User: The target is DNA polymerase III PolC-type from Candidatus Izimaplasma, possibly a single domain of it.

Target sequence: MKYVVFDIETTGLDTNNDRIIEIGAVKVENGVVIEEFDKLINPGFPIPPYISDINHIYDDMVEGADYPGVVLTRFYNFIKDVDYLVGHNAKRFDYPFLESEFVRNFIKFDKLQVKDTVWVARSKVKGLRSYSLAALCRVFNITNKDAHRALSDVYATHELYLELLKR

Starting minibinder: RRITEREYRRANAAAAILHPYIRQYAADNPPPDDGDDDEDQRASERRFRDLLSDLADLEALMARYQ

Backbone model:
């Protein structure tokens, strides 16, 4: 069983007008992380200040980064051989965003199953006030030192996914 | 230039609050699956779409600042 846990950071929540600025991911085979992916992306326009306040990605960090076509092609090659993707809130945000970017960059991509840790958590753990990644990390005593940076959130999401599978 | 710096800062501050609220709202109010579609779930989906529209309006406003 091979899967990728992924998380994206974006310039906003609108798949039509906003762009991915960081992709973080780990490839997992038989429960073990075998490869990492962490790339910034130059969106080609300034990051809104409120977004930088949230995810701590600033214009000077992406100025020298590769453009979407390069990074998305590399990410496509990273995920094309796995059985499914894992992400937190990914069915609502990360996966539709990724699909929109693949289309925009002319990358033909067969859909993958997405296992959303929000949905898994809601099915296995009842009665929580919040199912945000931060809230679930507190419930399961998972440390996320650099919340809102893609790879840090990816490791937290993977640890959460493994805990949820035990239930 | 259609808006002032003060109007821009107000919109930016509002977006900074609204954006994480929308992400938390989505996690706390997933769409119905298996076709289980009652009025509470429909109202929740309308609310989610309205919140996304509100954020888009704030971003459109901020884009008018130069």

Every structure and binding effect here is a computed prediction, not a measurement.

The first step gives the binder glutamate in place of Ala16, glutamate in place of Asn29 and tyrosine in place of Glu59. What happens?

Reply: The modelled interaction gets much weaker, with no reliable pose, so the starting design remains the baseline. Originally, Asn29's backbone hydrogen-bonds to target Arg92, and Glu59 bonds to target Tyr50. No single mutation can be blamed.

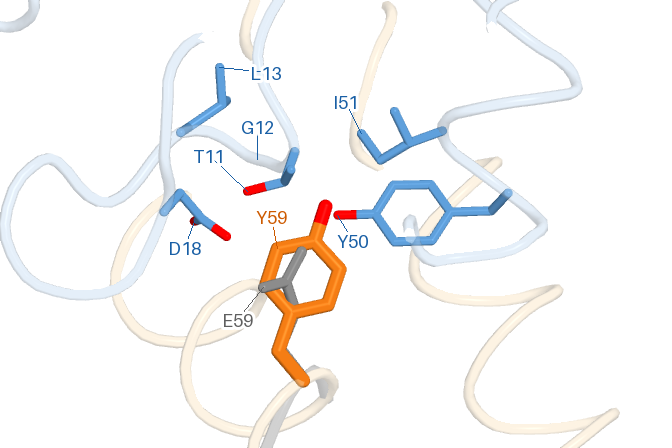
Tyrosine in place of Glu59, overlaid on the baseline pose near Asp18 and Tyr50, with the old side chain gray, the new one orange and target residues blue. Throughout, dashed lines are the polar contacts of just the one model drawn; the text counts only contacts that most of the models share.

User: What about glutamine in place of Ala16, isoleucine in place of Ala26 and glycine in place of Ala27?

Reply: Predicted affinity is lower, so these are dropped. Gln16 gains a hydrogen bond to target Asp53, but position 26 loses target Phe93 and Gly27 barely reaches target Val118. The binder's Pro30 and Asp33 also leave target Trp119. The lost packing may outweigh the new bonds.

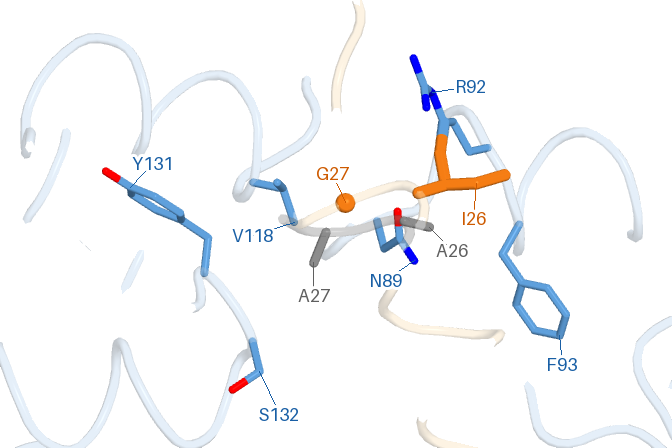
Glycine in place of Ala27 and isoleucine in place of Ala26, near target Arg92, Phe93 and Val118.

User: And isoleucine in place of Asp28, tyrosine in place of Pro31 and tryptophan in place of Leu55?

Reply: The predicted effect is strongly negative, and the binder shifts. Trp55 reaches more of the target, but Ile28 loses aspartate's hydrogen bonds to target Arg122 and Tyr131, and Tyr31 gives up proline's packing against target Arg92 and Trp119. The baseline stands.

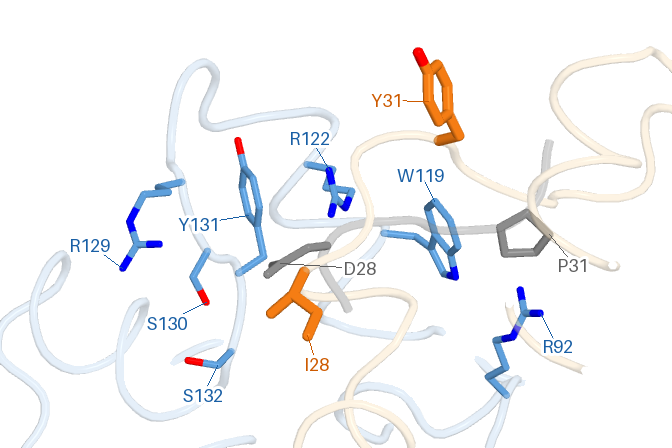
Isoleucine in place of Asp28 and tyrosine in place of Pro31, near target Trp119, Arg122 and Tyr131.

User: Next come leucine in place of Ile22, leucine in place of Asp28 and valine in place of Asn29.

Reply: Predicted affinity is far lower, and no dependable pose emerges. Ile22 normally rests against target Leu13. Leucine at 28 cannot reproduce aspartate's side-chain bond to the target's Tyr131 backbone, which may contribute.

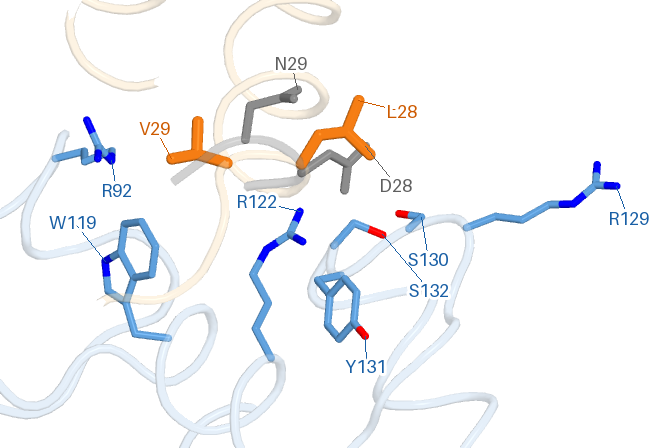
Leucine in place of Asp28 and valine in place of Asn29, near target Arg92, Arg122 and Tyr131.

User: How about histidine in place of Gln24, asparagine in place of Asp28 and glutamine in place of Glu59?

Reply: The modelled interaction weakens sharply, leaving the placement uncertain. Gln24 only grazes target Ser130, while both acids make hydrogen bonds. Their amide replacements keep the shape but remove the charge, which could matter at 28, beside target Arg122.

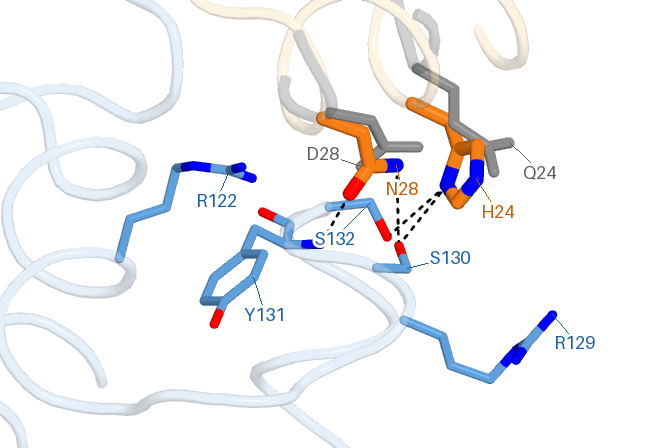
Asparagine in place of Asp28 and histidine in place of Gln24, near target Arg122, Ser130 and Tyr131.

User: Suppose we use glutamine in place of Asn29, asparagine in place of Pro30 and proline in place of Leu55.

Reply: That has a large negative predicted effect, with no trustworthy pose. Pro30 normally lies against target Trp119 and Arg122, and Leu55 against target Leu13. Removing a proline may loosen the loop, while adding one may disrupt the second helix.

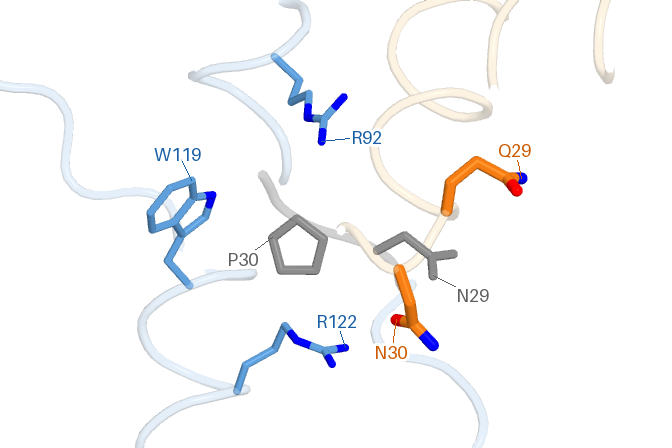
Asparagine in place of Pro30 and glutamine in place of Asn29, overlaid on the baseline pose near target Arg92, Trp119 and Arg122.

User: What follows from phenylalanine in place of Tyr8, glutamine in place of Asp28 and methionine in place of Leu55?

Reply: Much lower predicted affinity, again without a convincing pose. Tyr8 only brushes target Pro49, and methionine keeps position 55 hydrophobic, so losing Asp28's hydrogen bonding is a plausible but unproven cause.

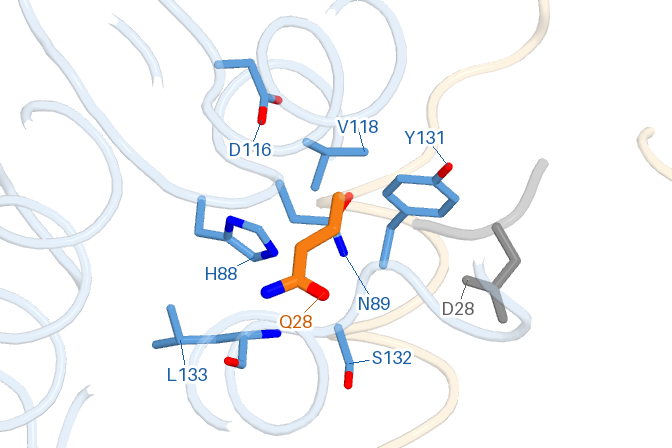
Glutamine in place of Asp28, overlaid on the baseline pose near target Asn89, Val118 and Tyr131.

User: Now lysine in place of Arg23, serine in place of Ala26 and isoleucine in place of Asp36?

Reply: The modelled interaction gets stronger, and this becomes the baseline. Lys23 keeps arginine's packing against target Leu13 and Phe93 and its backbone bond to target Asn89. Ser26 stays against Phe93 and adds hydrogen bonds to target Asn89 and Arg92, suggesting that a small hydroxyl suits this spot. The binder's Asp28 also gains a bond to target Ser130, while position 36 makes no lasting contact either way. Serine is a plausible contributor, but the mutations arrive together.

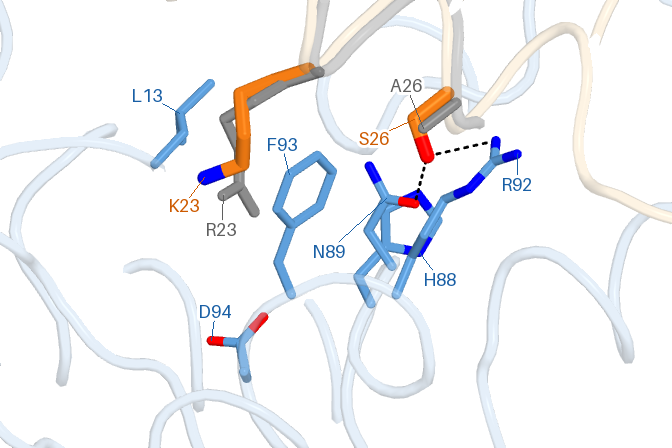
Lysine in place of Arg23 and serine in place of Ala26, near target Asn89, Arg92 and Phe93.

User: From there, what about proline in place of Ile22, glutamine in place of Ala27 and asparagine in place of Glu59?

Reply: Predicted affinity falls steeply, with no credible pose, so none is kept. Proline may distort the first helix where Ile22 meets target Leu13. Glutamine may crowd the space by target Val118, and asparagine may fall short of Glu59's partner, target Tyr50.

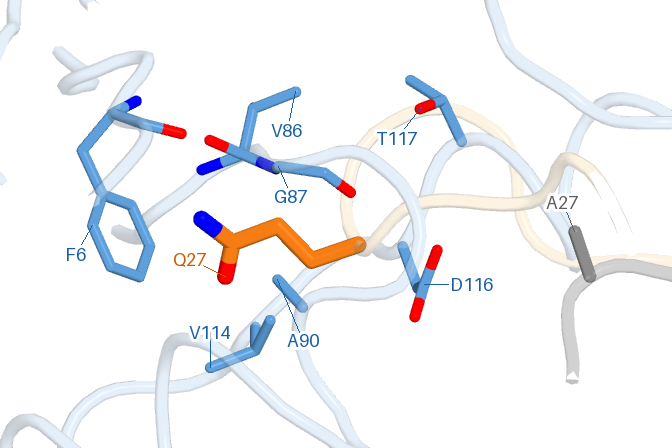
Glutamine in place of Ala27, overlaid on the baseline pose near target Gly87, Ala90 and Asp116.

User: And histidine in place of Asn12, arginine in place of Ser26 and leucine in place of Glu45?

Reply: The predicted effect is heavily negative, and the pose is unresolved. Asn12's bond to the target's Tyr50 backbone and Ser26's hydrogen bonds are both at risk. Leucine cannot make Glu45's salt bridge with target Arg92, and Arg26 might repel that same residue.

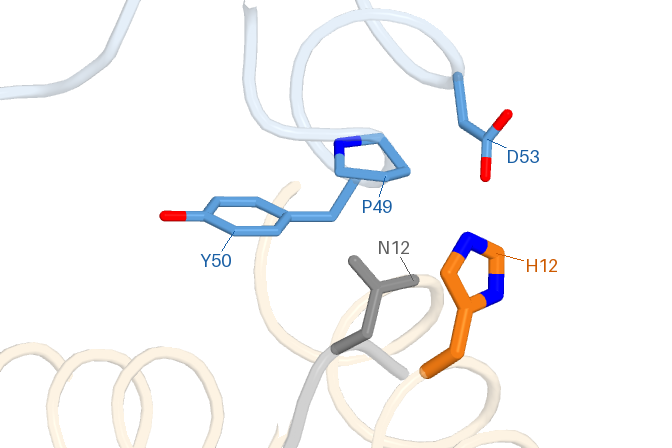
Histidine in place of Asn12, near target Pro49, Tyr50 and Asp53.

User: The next step has proline in place of Lys23, glutamate in place of Asp28 and aspartate in place of Asn29.

Reply: The modelled interaction is far weaker, with no settled pose. Asn29 is now only marginally in contact. Proline could bend the helix where Lys23's backbone bonds to target Asn89, and glutamate may be too long for Asp28's bonds to target Ser130 and Tyr131.

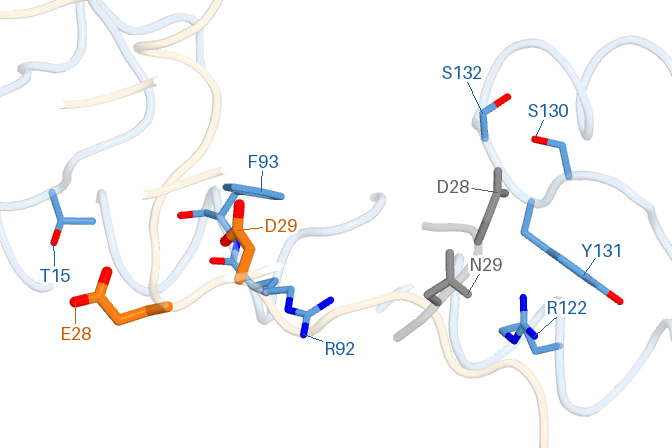
Glutamate in place of Asp28 and aspartate in place of Asn29, overlaid on the baseline pose near target Arg92, Arg122 and Tyr131.

User: What about phenylalanine in place of Tyr8, phenylalanine in place of His19 and glutamine in place of Asp33?

Reply: Predicted affinity is higher, and all three join the baseline. Phe19 keeps histidine's contacts with target Gly12, Leu13, Tyr50 and Ile54 and adds Ile51, so a nonpolar ring appears to suit this hydrophobic patch. Phe8 settles against target Pro49, which tyrosine only skims, and Gln33 stays on target Trp119. The binder's Asn12 also gains a bond to target Asp53. The credit cannot be divided among the mutations.

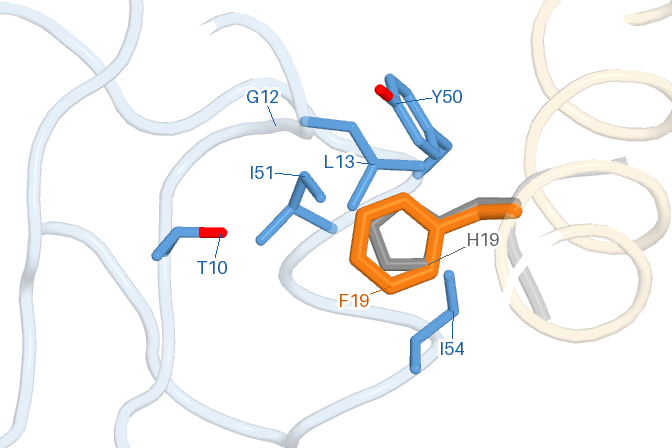
Phenylalanine in place of His19, near target Leu13, Tyr50, Ile51 and Ile54.

User: Then glutamate in place of Arg9, aspartate in place of Tyr21 and aspartate in place of Gln24?

Reply: A large negative effect is predicted, with no reliable pose. The old contacts do not explain it, since only Gln24 even grazes the target. Aspartate is a poor helix former, so the binder's own fold may suffer.

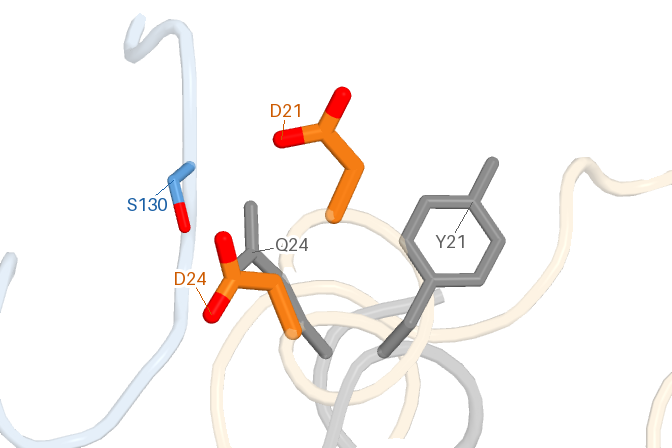
Aspartate in place of both Tyr21 and Gln24, overlaid on the baseline pose near target Ser130.

User: How do methionine in place of Ala15, asparagine in place of Ala27 and glutamine in place of Phe48 fare?

Reply: The modelled interaction gets much weaker. Met15 stays on target Tyr50, and Asn27 adds a bond to target Asn89. However, Gln48 loses the ring's packing against target Arg92 and Phe93, and the binder's Glu45 loses its salt bridge. That suggests the ring helps seat the second helix, so the baseline keeps it.

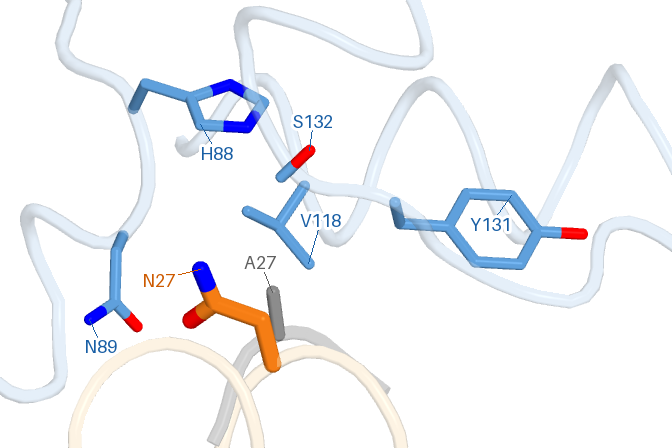
Asparagine in place of Ala27, near target Asn89 and Val118.

User: And glutamate in place of Arg9, arginine in place of Ile17 and glutamate in place of Asp50?

Reply: Predicted affinity is essentially unchanged, as is the baseline. None of these binder positions holds a steady target contact before or after. Glu9 is tolerated here, which points toward the aspartates as the trouble in its earlier combination.

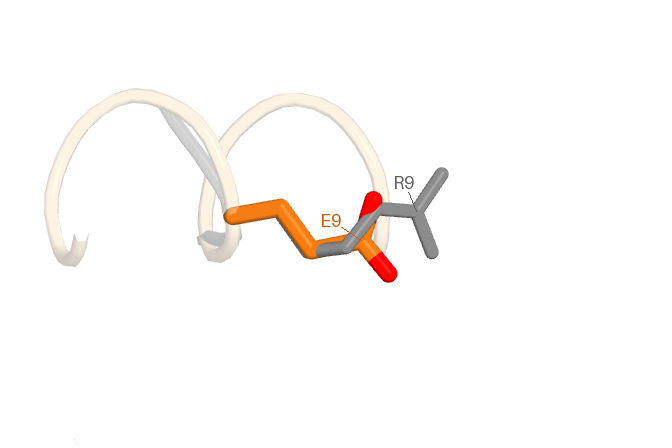
Glutamate in place of Arg9, with no target residue close enough to draw.

User: What about glutamine in place of Pro20, aspartate in place of Asn29 and tryptophan in place of Phe48?

Reply: The predicted effect is negative, so they are set aside. Gln20 makes fuller contact with target Ile54, and Asp29 gains a salt bridge to target Arg92. Yet Trp48 loses phenylalanine's hold on target Arg92 and Phe93, and the binder's Ser26 loses its Phe93 contact. Position 48 seems to need a particular fit that neither glutamine nor a larger ring supplies.

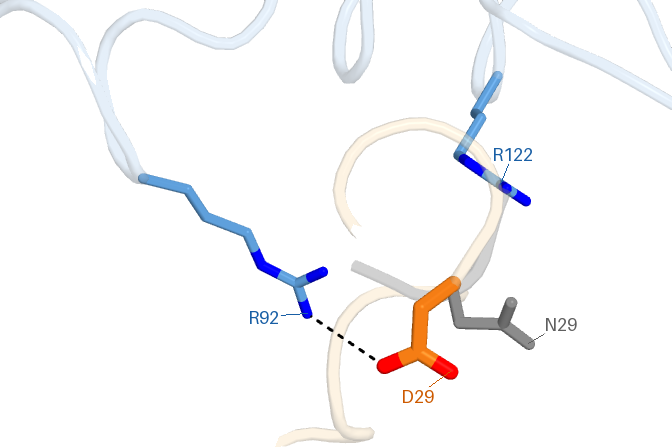
Aspartate in place of Asn29, near target Arg92 and Arg122.

User: Consider glutamine in place of Ser26, methionine in place of Pro30 and tryptophan in place of Glu45.

Reply: Predicted affinity is much lower, and the binder cannot be placed with confidence. Larger side chains may disturb Ser26's bonds and Pro30's fit against target Trp119, while tryptophan removes the charge that pairs with target Arg92.

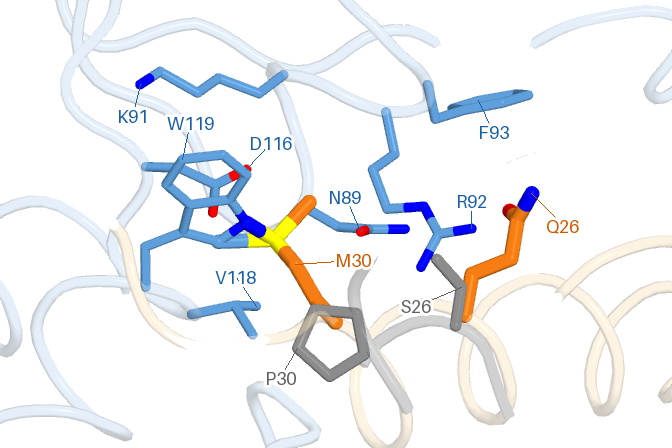
Methionine in place of Pro30 and glutamine in place of Ser26, near target Asn89, Arg92 and Trp119.

User: And glutamate in place of Asn12, tryptophan in place of Ile22 and leucine in place of Glu45?

Reply: The modelled interaction weakens greatly, without a dependable pose. Glu12 could repel target Asp53, which asparagine bonds to, and Trp22 may crowd target Leu13. Leu45 again cannot form the salt bridge.

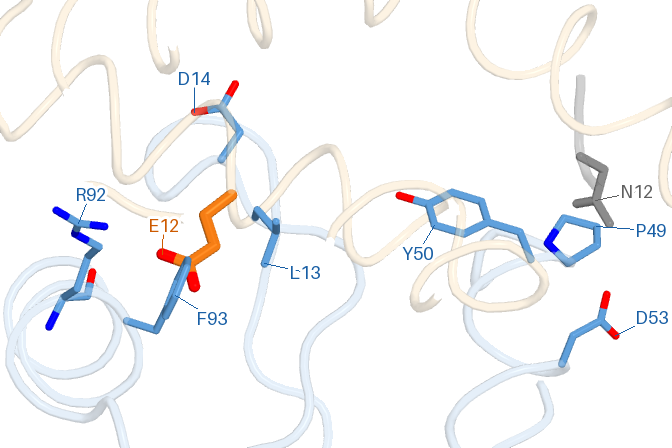
Glutamate in place of Asn12, overlaid on the baseline pose near target Pro49, Tyr50 and Asp53.

User: What happens with aspartate in place of Gln24, alanine in place of Ser26 and arginine in place of Glu59?

Reply: Predicted affinity is lower, and the baseline holds. Position 24 remains peripheral. Arg59 turns an unfavorable like-charge pairing with target Asp18 into a salt bridge, but gives up target Tyr50. Ala26 keeps target Phe93 while losing serine's bonds to target Asn89 and Arg92. These losses may outweigh the better charge match.

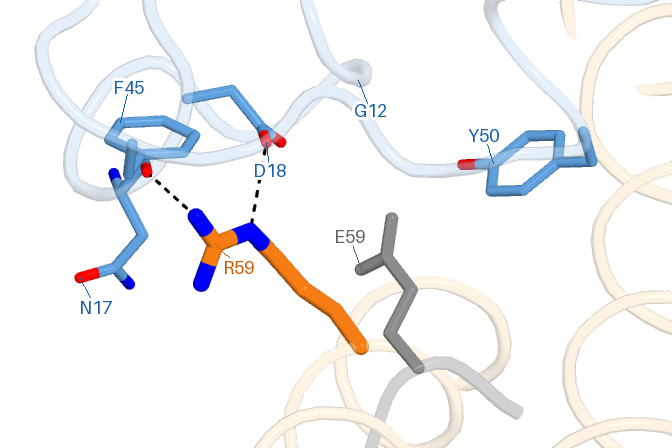
Arginine in place of Glu59, near target Asn17, Asp18 and Tyr50.

User: Which design is best overall, and what does this target want?

Reply: The best adds Phe8, Phe19, Lys23, Ser26, Gln33 and Ile36 to the starting design, giving higher predicted affinity and a confidently modelled interface.

Its sequence is: RRITEREFRRANAAAAILFPYIKQYSADNPPPQDGIDDEDQRASERRFRDLLSDLADLEALMARYQ

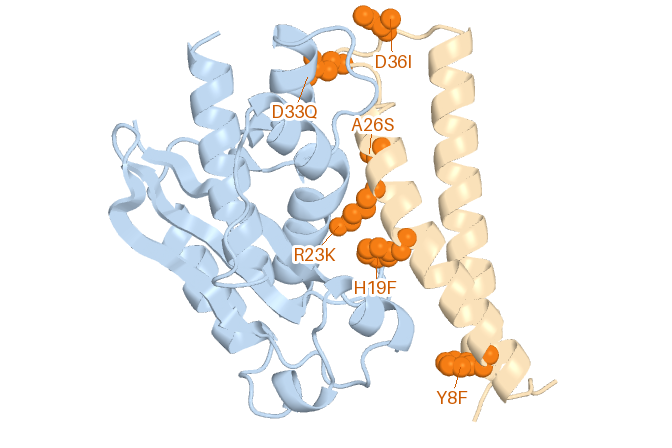
The final complex, with the target pale blue, the binder pale orange and the side chains that differ from the start as orange spheres.

The predictions favor hydrophobic cover for the target's Leu13 and Tyr50 patch, supplied by the binder's Phe19, Ile22, Leu52, Leu55 and Met62. At its edge, Phe8 meets target Pro49, and Asn12 and Glu59 hydrogen-bond to target Tyr50.

Around target Asn89, Arg92 and Phe93, they favor a small hydroxyl at binder position 26, an acid at 45 and phenylalanine at 48, with Lys23 alongside. Alanine at 27 fits against target Val118, the short acid Asp28 bonds to target Arg122, Ser130 and Tyr131, and Pro30 and Pro31 cover target Trp119.

They argue against replacing Asp28, Glu45 or Phe48, enlarging position 26, putting new prolines in the helices, or trading established packing for an extra polar bond. Because the mutations always come in groups, each of these preferences remains an inference.